# Interface notes on a minibinder for a Pooideae ADF-H domain-containing protein

The binder covered a surface of the target, an ADF-H domain-containing protein from Pooideae, formed by a helix with exposed nonpolar side chains and the strands beside it. All structures and binding outcomes described here were computed, not measured.

Target sequence: MANASSGAGVHDDCNLRFVELKSKRLHRFITYKLENQKEIVVENIGERTATYEDFVSKLPENDCRFAVYDFDFFTAEDVPKSRIFYIFWSPDTAKVRSKMLYASSNEKFKRMLDGIQVEMQATDPSEISIDEIKDRAR

Starting binder sequence: RRRRRLGGGDDDEDEEMIVEFLYEDYRAFKRENPGYSEDDRRRRARRLLRLIGFRDDDDVNYMLRLFERFLRRVERQ

A model of the two together, with the target as the first chain:
Amino acid sequence: MANASSGAGVHDDCNLRFVELKSKRLHRFITYKLENQKEIVVENIGERTATYEDFVSKLPENDCRFAVYDFDFFTAEDVPKSRIFYIFWSPDTAKVRSKMLYASSNEKFKRMLDGIQVEMQATDPSEISIDEIKDRAR
Amino acid sequence: RRRRRLGGGDDDEDEEMIVEFLYEDYRAFKRENPGYSEDDRRRRARRLLRLIGFRDDDDVNYMLRLFERFLRRVERQ
Repeated sequence: MANASSGAGVHDDCNLRFVELKSKRLHRFITYKLENQKEIVVENIGERTATYEDFVSKLPENDCRFAVYDFDFFTAEDVPKSRIFYIFWSPDTAKVRSKMLYASSNEKFKRMLDGIQVEMQATDPSEISIDEIKDRAR
Repeated sequence: RRRRRLGGGDDDEDEEMIVEFLYEDYRAFKRENPGYSEDDRRRRARRLLRLIGFRDDDDVNYMLRLFERFLRRVERQ
């Protein structure tokens, strides 16, 4: 079924940079924002050397974001693996209209990013602590 | 006087804004999908309310009742 909730458009760069993260492993993370209440655009791109703390620092205290994070880890057998996380950042202190615009676009946008393995919503950094990420990756 | 919040009109403005948004969202879905049922509408509205921070079932149900009342007013001709 076509997406009936087309309130926000999606800039072509959103999927382009995601494919670079997923297939070419060029980026550690990407944040996305709604621009002019109409279009989802790429905001920040984290290099592969970025730390998890660098990522969290890009999430605004009083506004929403979408984000993807390519998390690397080792299994108990020392096999390297990765998981691509999709994070809907929706802090309680964001404006109600912003929360509604992001929430209504969340499912459509997430679905456009093919290859997401773990989905999370967070309202503060404790909900996406590195321990929480490790738990969800396994 | 609303018992949930004693602040000025901010709570009423937020509720009104949310209900109007839920209606606009519903109209968009129904326009593209004539088979969009009342159950579909309620499920999506509930999902949106939870995503924007309504965690208590009583609060979600209260907002859904406001939305239902709004729908009855708008659809009356």

The binder had 77 residues, so higher numbers always denote the target. Its first helix laid D14, M17, I18 and F21 along target V96, R97, M100, L101 and S104. Its second helix set L48, L51 and I52 against target F88, K99, M100 and A103, while R47 paired with target E107. Each round applied several swaps to the running best, and these were carried forward only where stated.

## The second helix and its neighbors

Round 1 introduced N33T+L51H. Binder N33 had no lasting target contact, whereas L51 rested against target F88 and A103 and made a backbone hydrogen bond to Q121. Taken as a pair, the swaps appeared to disfavor predicted binding strongly. H51 kept those partners and added a hydrogen bond to Q121, and T33 stayed off the target. Burying a polar ring may have cost more than the new bond returned.

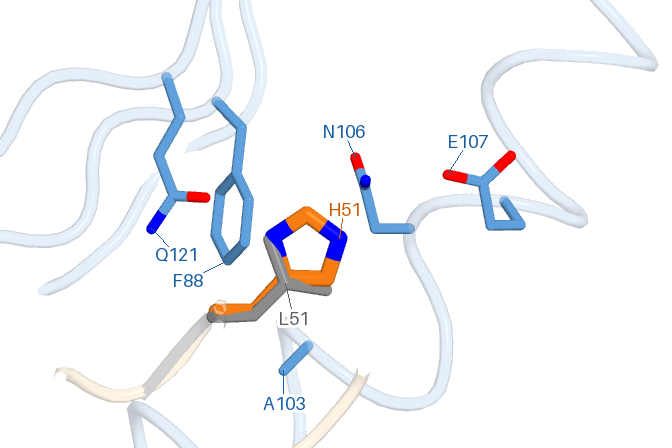
L51H beside target F88, A103 and Q121, with the old side chain gray, the new one orange and target residues blue. Throughout, dashed lines are the polar contacts of just the one model drawn; the text counts only contacts that most of the models share.

Round 2, A28S+L51F, replaced the same leucine and an alanine with no steady partner. Next to the running best, the variant was predicted to bind worse. F51 lay against target F88, A103 and Q121, S28 grazed the target's N-terminus, and binder D14 lost target V96. The ring may have altered how the binder sat, although neither swap was tested alone.

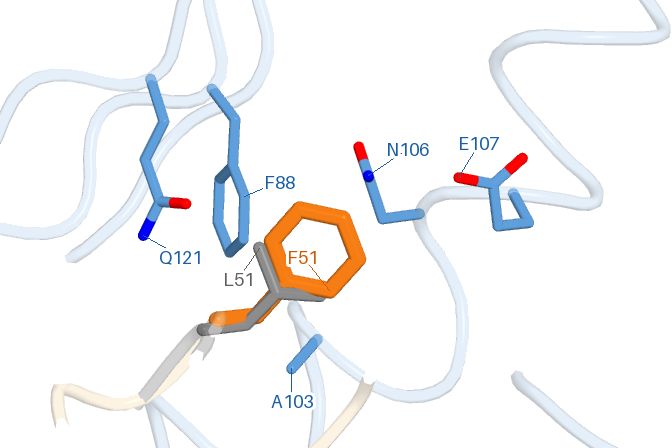
L51F with target F88, A103, N106 and Q121.

Round 3 tested I52M+L71T. Binder I52 touched target K99 and M100, with a backbone hydrogen bond to K99, and L71 lay outside the interface. The computed consequence was strengthened binding, and both swaps were carried forward. M52 kept both neighbors without the hydrogen bond, and binder M17 left R97. Binder R50 gained a backbone hydrogen bond to target Q121, and R55 a salt bridge to E127. Flexible methionine perhaps let this segment settle closer.

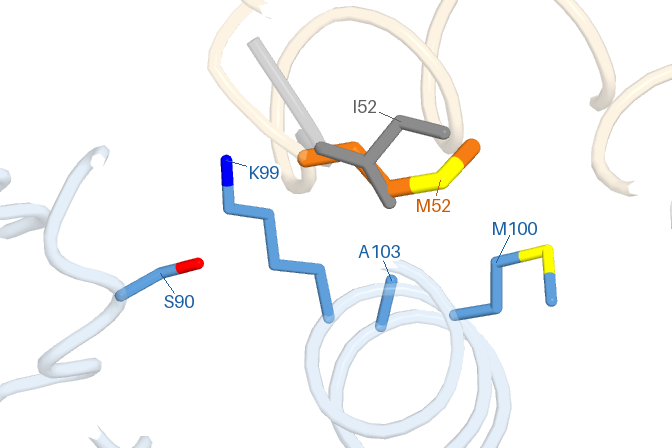
I52M with target S90, K99, M100 and A103.

Round 4 made G53A+R55M in the following loop, where G53 brushed target Q121 and R55 paired with E127. With these in place, the modelled binder fell far short of the running best. A53 made only glancing contacts and M55 held none. Loss of the salt bridge was a likely cause, though replacing glycine may also have strained the loop.

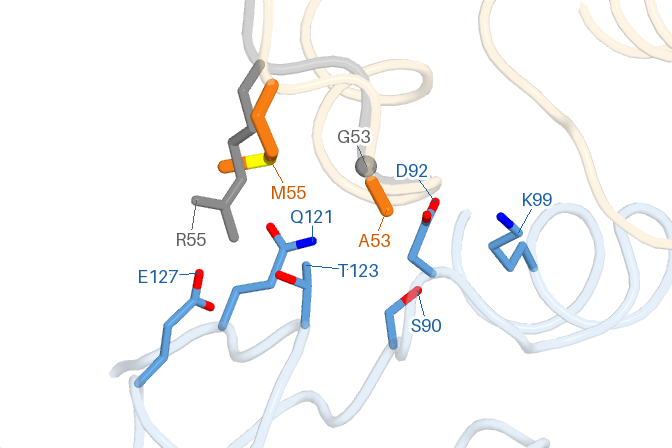
G53A+R55M with target S90, D92, Q121, T123 and E127.

Round 5 combined L48M+L51M+R55M. Binder L48 touched target A103 and S104, L51 touched F88, A103 and N106, and R55 paired with E127. Provided all three swaps were present, the binder's hold was expected to loosen greatly. M48 lost A103, and the salt bridge disappeared, as did backbone hydrogen bonds from binder positions 50 and 51 to Q121 and S90, respectively. These losses probably added up.

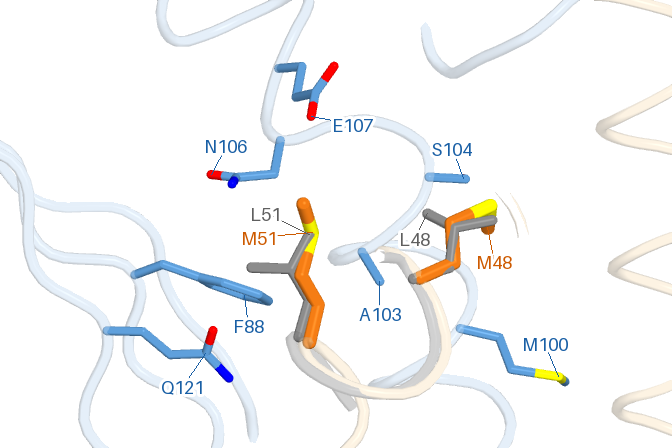
L48M+L51M with target F88, A103, S104 and N106.

Round 6 applied F21I+L48V. Binder F21 lay on target M100 and S104, and L48 on A103 and S104. Per the model, the pair probably impaired recognition severely. I21 reached R97, M100 and L101 but left S104, while V48 added M100. The links from binder R50 to Q121 and R55 to E127 broke, suggesting that the smaller side chains changed the fit across the interface.

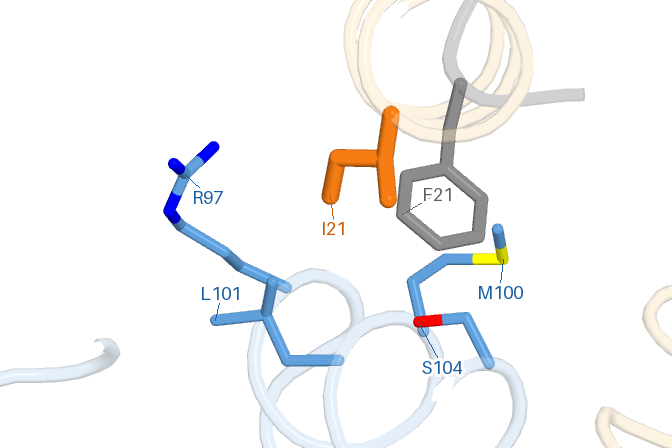
F21I with target R97, M100, L101 and S104.

Round 7 introduced R50T+L51Y. Both original residues made backbone hydrogen bonds to target Q121, and L51 also bonded to S90 and covered F88, A103 and N106. Taken together, the swaps appeared about neutral for predicted binding and were not kept. Only the S90 bond was lost. Position 51 could evidently house a large ring, at least beside T50, so size alone did not explain rounds 1 and 2.

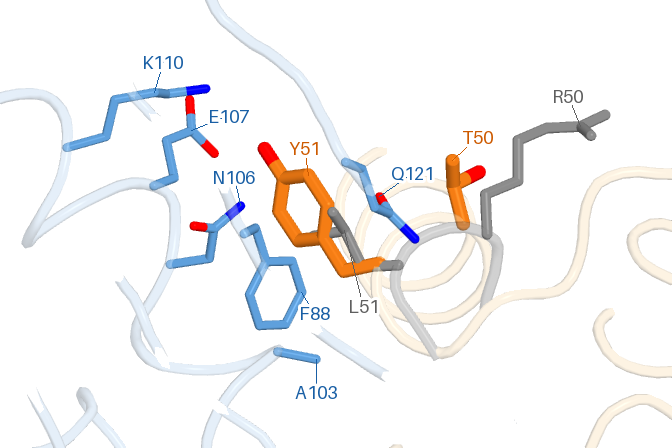
R50T+L51Y with target F88, A103, N106 and Q121.

Round 8, M52L+R55T, changed the methionine on target K99 and M100 and the arginine paired with E127. Compared with the running best, this variant was predicted to bind far worse. L52 kept both neighbors, but T55 lost the salt bridge and binder R50 lost its bond to Q121. As in rounds 4 and 5, removal of the positive charge was a plausible cause.

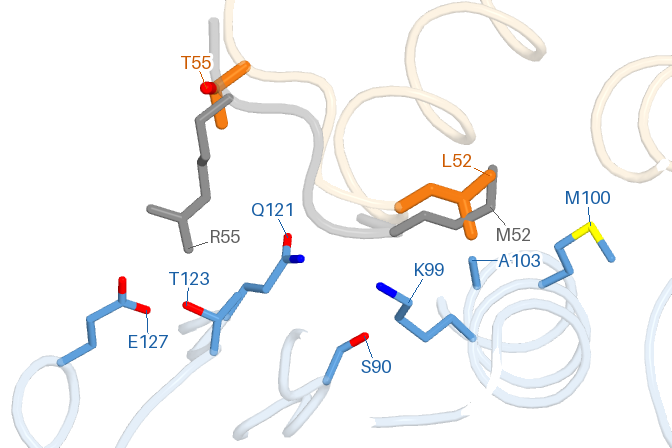
M52L+R55T with target K99, M100, Q121 and E127.

Round 9 tested L48I+R55K, at the leucine touching target A103 and S104 and the same arginine. The predicted consequence was stronger binding, and both swaps entered the running best. I48 retained the leucine's contacts, while K55 kept the E127 salt bridge and added a hydrogen bond to target T123. Lysine may have placed the charge more favorably, although its share could not be separated from isoleucine's.

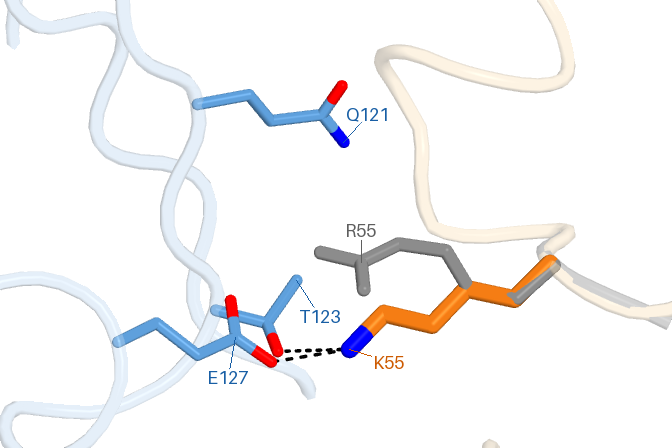
R55K with target Q121, T123 and E127.

## The N-terminal loop and the helical face

Round 10 made R5S+G9V+S37T at three binder loop positions with no persistent target contact. With these in place, the binder roughly matched the running best in the prediction, and they were set aside. Binder V9 reached target V96 and binder G7 made a backbone hydrogen bond to K99. The cost of ordering a flexible loop may have offset these contacts.

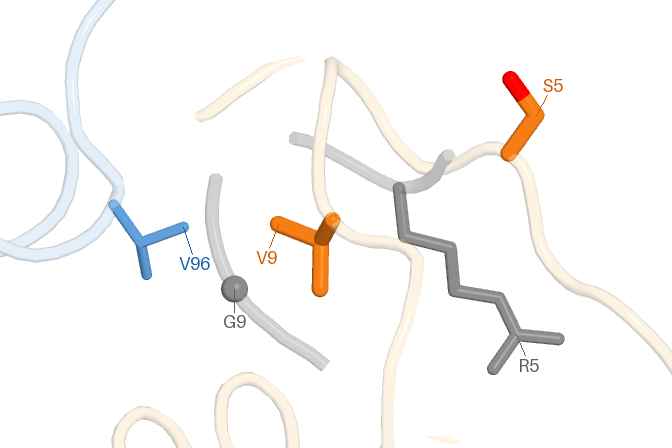
R5S+G9V with target V96, the old binder laid onto the new pose.

Round 11 combined D25I+I48A+L51D. Binder D25 skimmed target S5, S6 and S104, while I48 and L51 covered the patch around F88 and A103. With all three swaps present, the hold was expected to loosen sharply. The binder could not be placed reliably, so no new contacts could be read. Trimming one nonpolar side chain and charging another probably undermined the central packing.

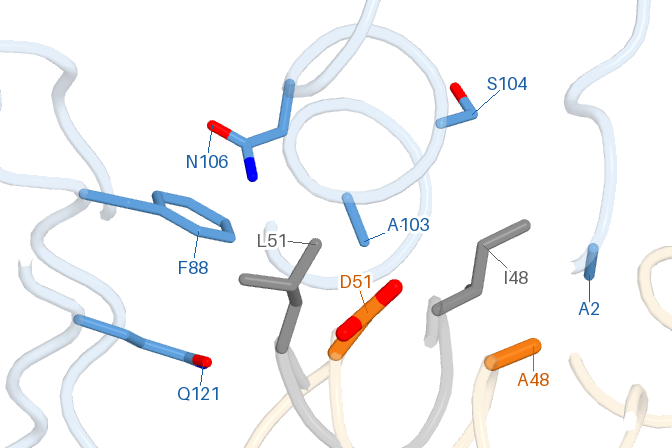
I48A+L51D with target F88, A103, S104 and N106.

Round 12 applied F21M+F29W+I48H. Binder F21 touched target M100, L101 and S104, I48 touched A103 and S104, and F29 by then had no stable partner. According to the model, the set probably impaired recognition. M21 traded S104 for R97, H48 traded A103 for M100, and W29 stayed free. Binder R44 also lost its hydrogen bond to the S104 backbone, suggesting a poorer fit along that turn of the target helix.

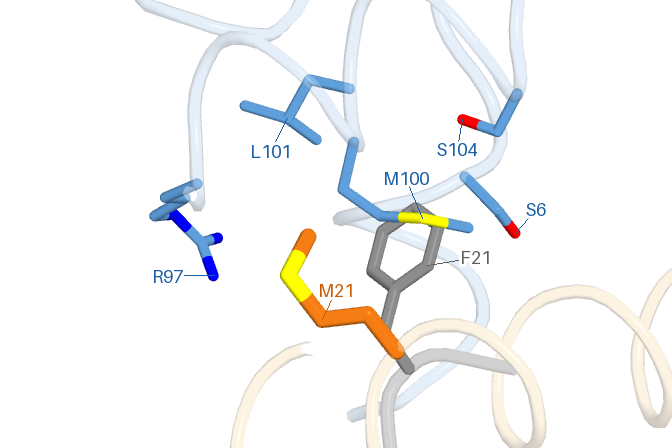
F21M with target R97, M100, L101 and S104.

Round 13 introduced D10L+M17E+F54M. Of these binder positions, only M17 steadily touched the target, at R97 and M100. Taken as a set, the swaps appeared to favor predicted binding, and all were carried forward. L10 settled on target V96, E17 kept M100, and M54 remained unengaged. Binder G8 gained a backbone hydrogen bond to K99, while L51 lost its bond to S90. Anchoring the loop may have helped, but similar contacts brought no gain in round 10, so the explanation remained incomplete.

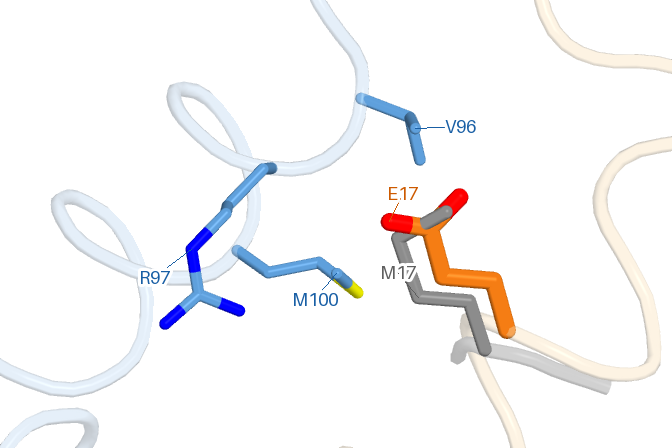
M17E with target V96, R97 and M100.

## The nonpolar center and its polar rim

Round 14 tested E32R+L51K. Binder E32 had no regular partner, and L51 lay against target F88, A103 and N106. Relative to the running best, the variant was predicted to bind worse. R32 hydrogen-bonded to target S6 and K51 formed a salt bridge with E119. However, K51 left N106, binder I48 left A103, and R50 lost Q121. The new polar links apparently did not repay the disturbed packing.

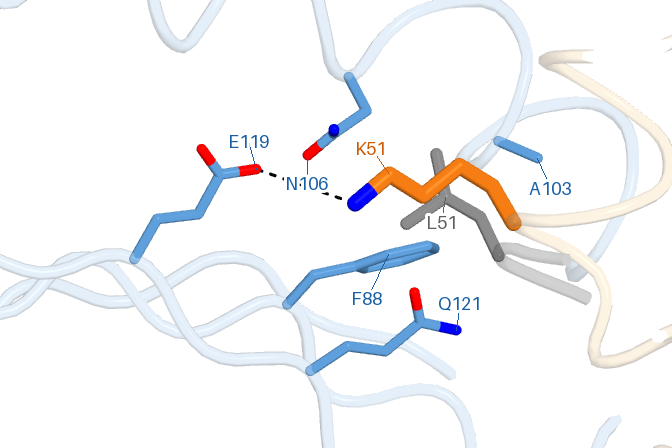
L51K with target F88, A103, N106 and E119.

Round 15, F21Y+L51A, changed that leucine and the phenylalanine on target M100, L101 and S104. The modelled consequence was weakened binding. Y21 kept its neighbors and added hydrogen bonds to S104 and the M100 backbone. A51 no longer reached N106, and binder R47 lost its salt bridge to E107. Alanine probably underfilled its site, which left the effect of tyrosine unresolved.

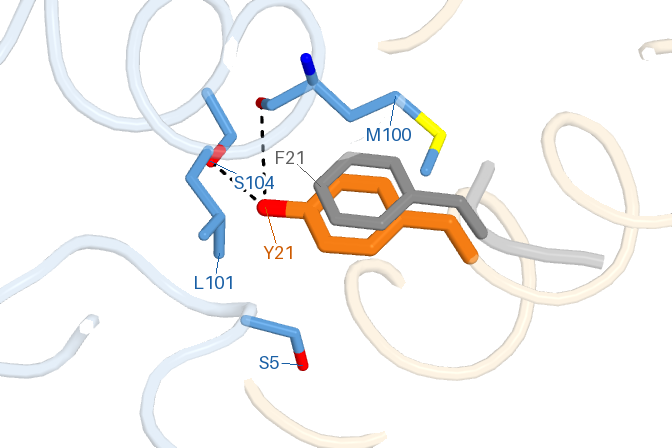
F21Y with target M100, L101 and S104.

Round 16 made E24M+M52R. Binder E24 held no steady contact, and M52 lay against target K99 and M100. With both swaps in place, the binder was predicted to underperform the running best by a wide margin. M24 made a backbone hydrogen bond to target S5, and R52 made one to K99 but brought its positive charge near that lysine. Repulsion may explain why binder G8 and L10 let go of K99 and V96.

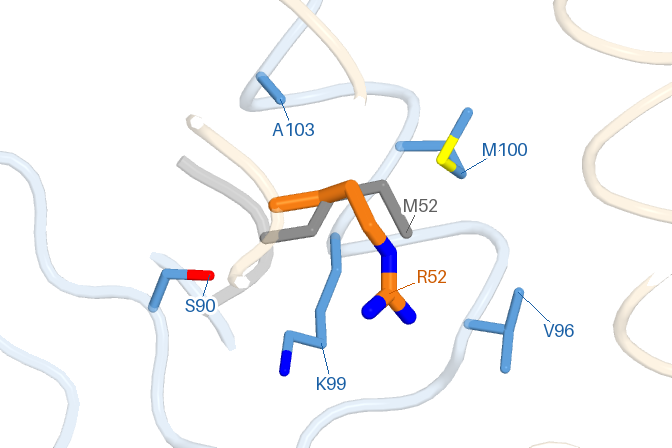
M52R with target V96, K99 and M100.

Round 17 applied R47F+L51E to the arginine paired with target E107 and the leucine on F88, A103 and N106. Provided both swaps were present, the hold was expected to slacken greatly. F47 touched E107 without a salt bridge, E51 hydrogen-bonded to N106, and binder I48 and R50 lost A103 and Q121, respectively. Removing a charge pair while placing a carboxylate on nonpolar surface was probably costly.

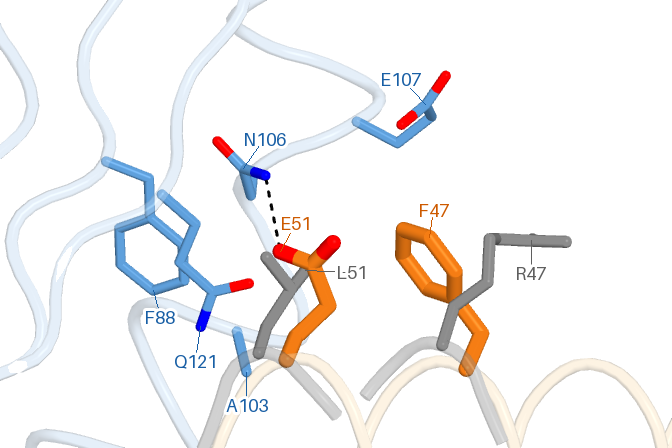
R47F+L51E with target F88, A103, N106 and E107.

Round 18 combined I18S+R44G+R47Q. Binder I18 touched target M100, both arginines paired with E107, and R44 also bonded to the S104 backbone. Per the model, the swaps probably damaged recognition badly. The binder shifted, with Q47 hydrogen-bonding to target N3 and S5 and G44 grazing target A4, while S18 stayed on M100. The lost arginine contacts may have been what held it in register.

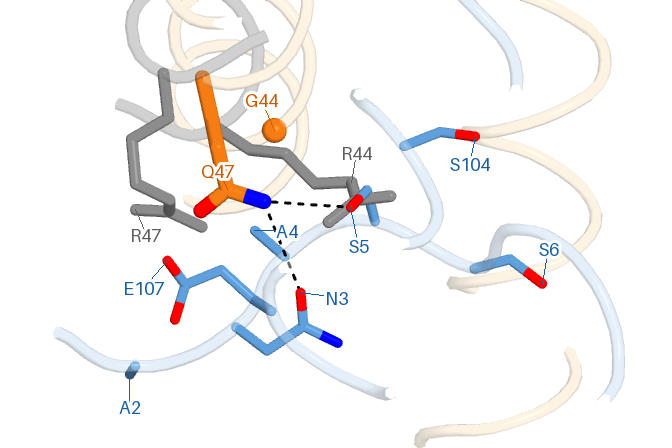
R44G+R47Q with target N3, A4, S5, S104 and E107.

Round 19 introduced G8D+D25L+L51I. Binder G8 made a backbone hydrogen bond to target K99, D25 skimmed target S6 and S104, and L51 covered F88, A103 and N106. Together, the swaps appeared to disfavor predicted binding strongly. D8 lost the K99 bond, L25 remained peripheral, and I51 lost N106. Binder L10, R44 and I48 lost V96, S104 and A103, respectively. The loop may have needed glycine's flexibility, and isoleucine's branching may have fitted poorly.

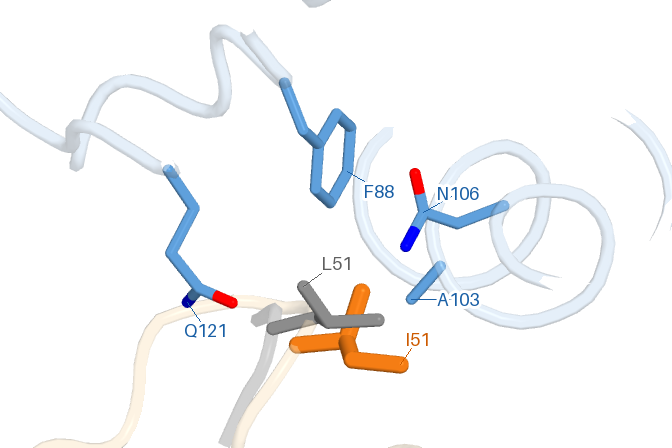
L51I with target F88, A103, N106 and Q121.

## The whole interface

The best design overall came from round 13 and carried D10L+M17E+L48I+I52M+F54M+R55K+L71T. It was predicted to bind far better than the starting design, with a confidently modelled interface.

Final binder sequence: RRRRRLGGGLDDEDEEEIVEFLYEDYRAFKRENPGYSEDDRRRRARRILRLMGMKDDDDVNYMLRLFERFTRRVERQ

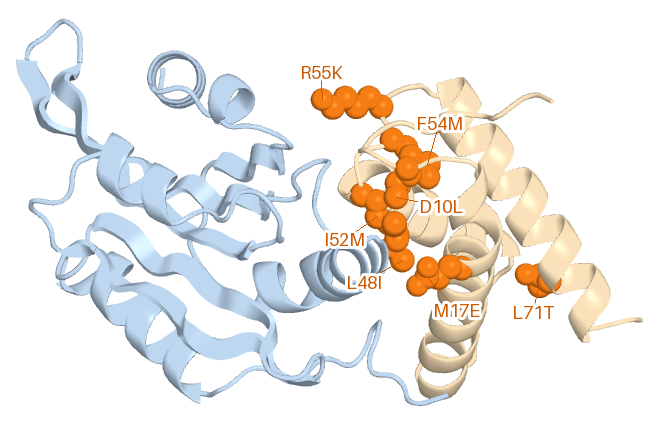
The final complex, with the target pale blue, the binder pale orange and side chains that differ from the start as orange spheres.

Because swaps always came in groups, preferences at single positions remain inferences. The predictions favored a nonpolar center: binder F21 on target M100, L101 and S104, I48 on A103 and S104, L51 on F88, A103 and N106, and M52 on K99 and M100, with I18 alongside. Of the replacements for L51, only tyrosine, together with R50T, preserved predicted binding.

Around that center, the predictions favored positive side chains facing the target's acidic ones, with R44 and R47 at E107 and lysine or arginine at position 55 for E127. Backbone hydrogen bonds tied binder positions 50 and 51 to target Q121, and a glycine at 8 and a leucine at 10 held the loop against K99 and V96. The predictions disfavored designs with a charge at position 51, arginine at 52 beside target K99, a neutral residue at 47 or 55, or smaller side chains in the center. Extra polar contacts generally did not compensate for disturbed central packing.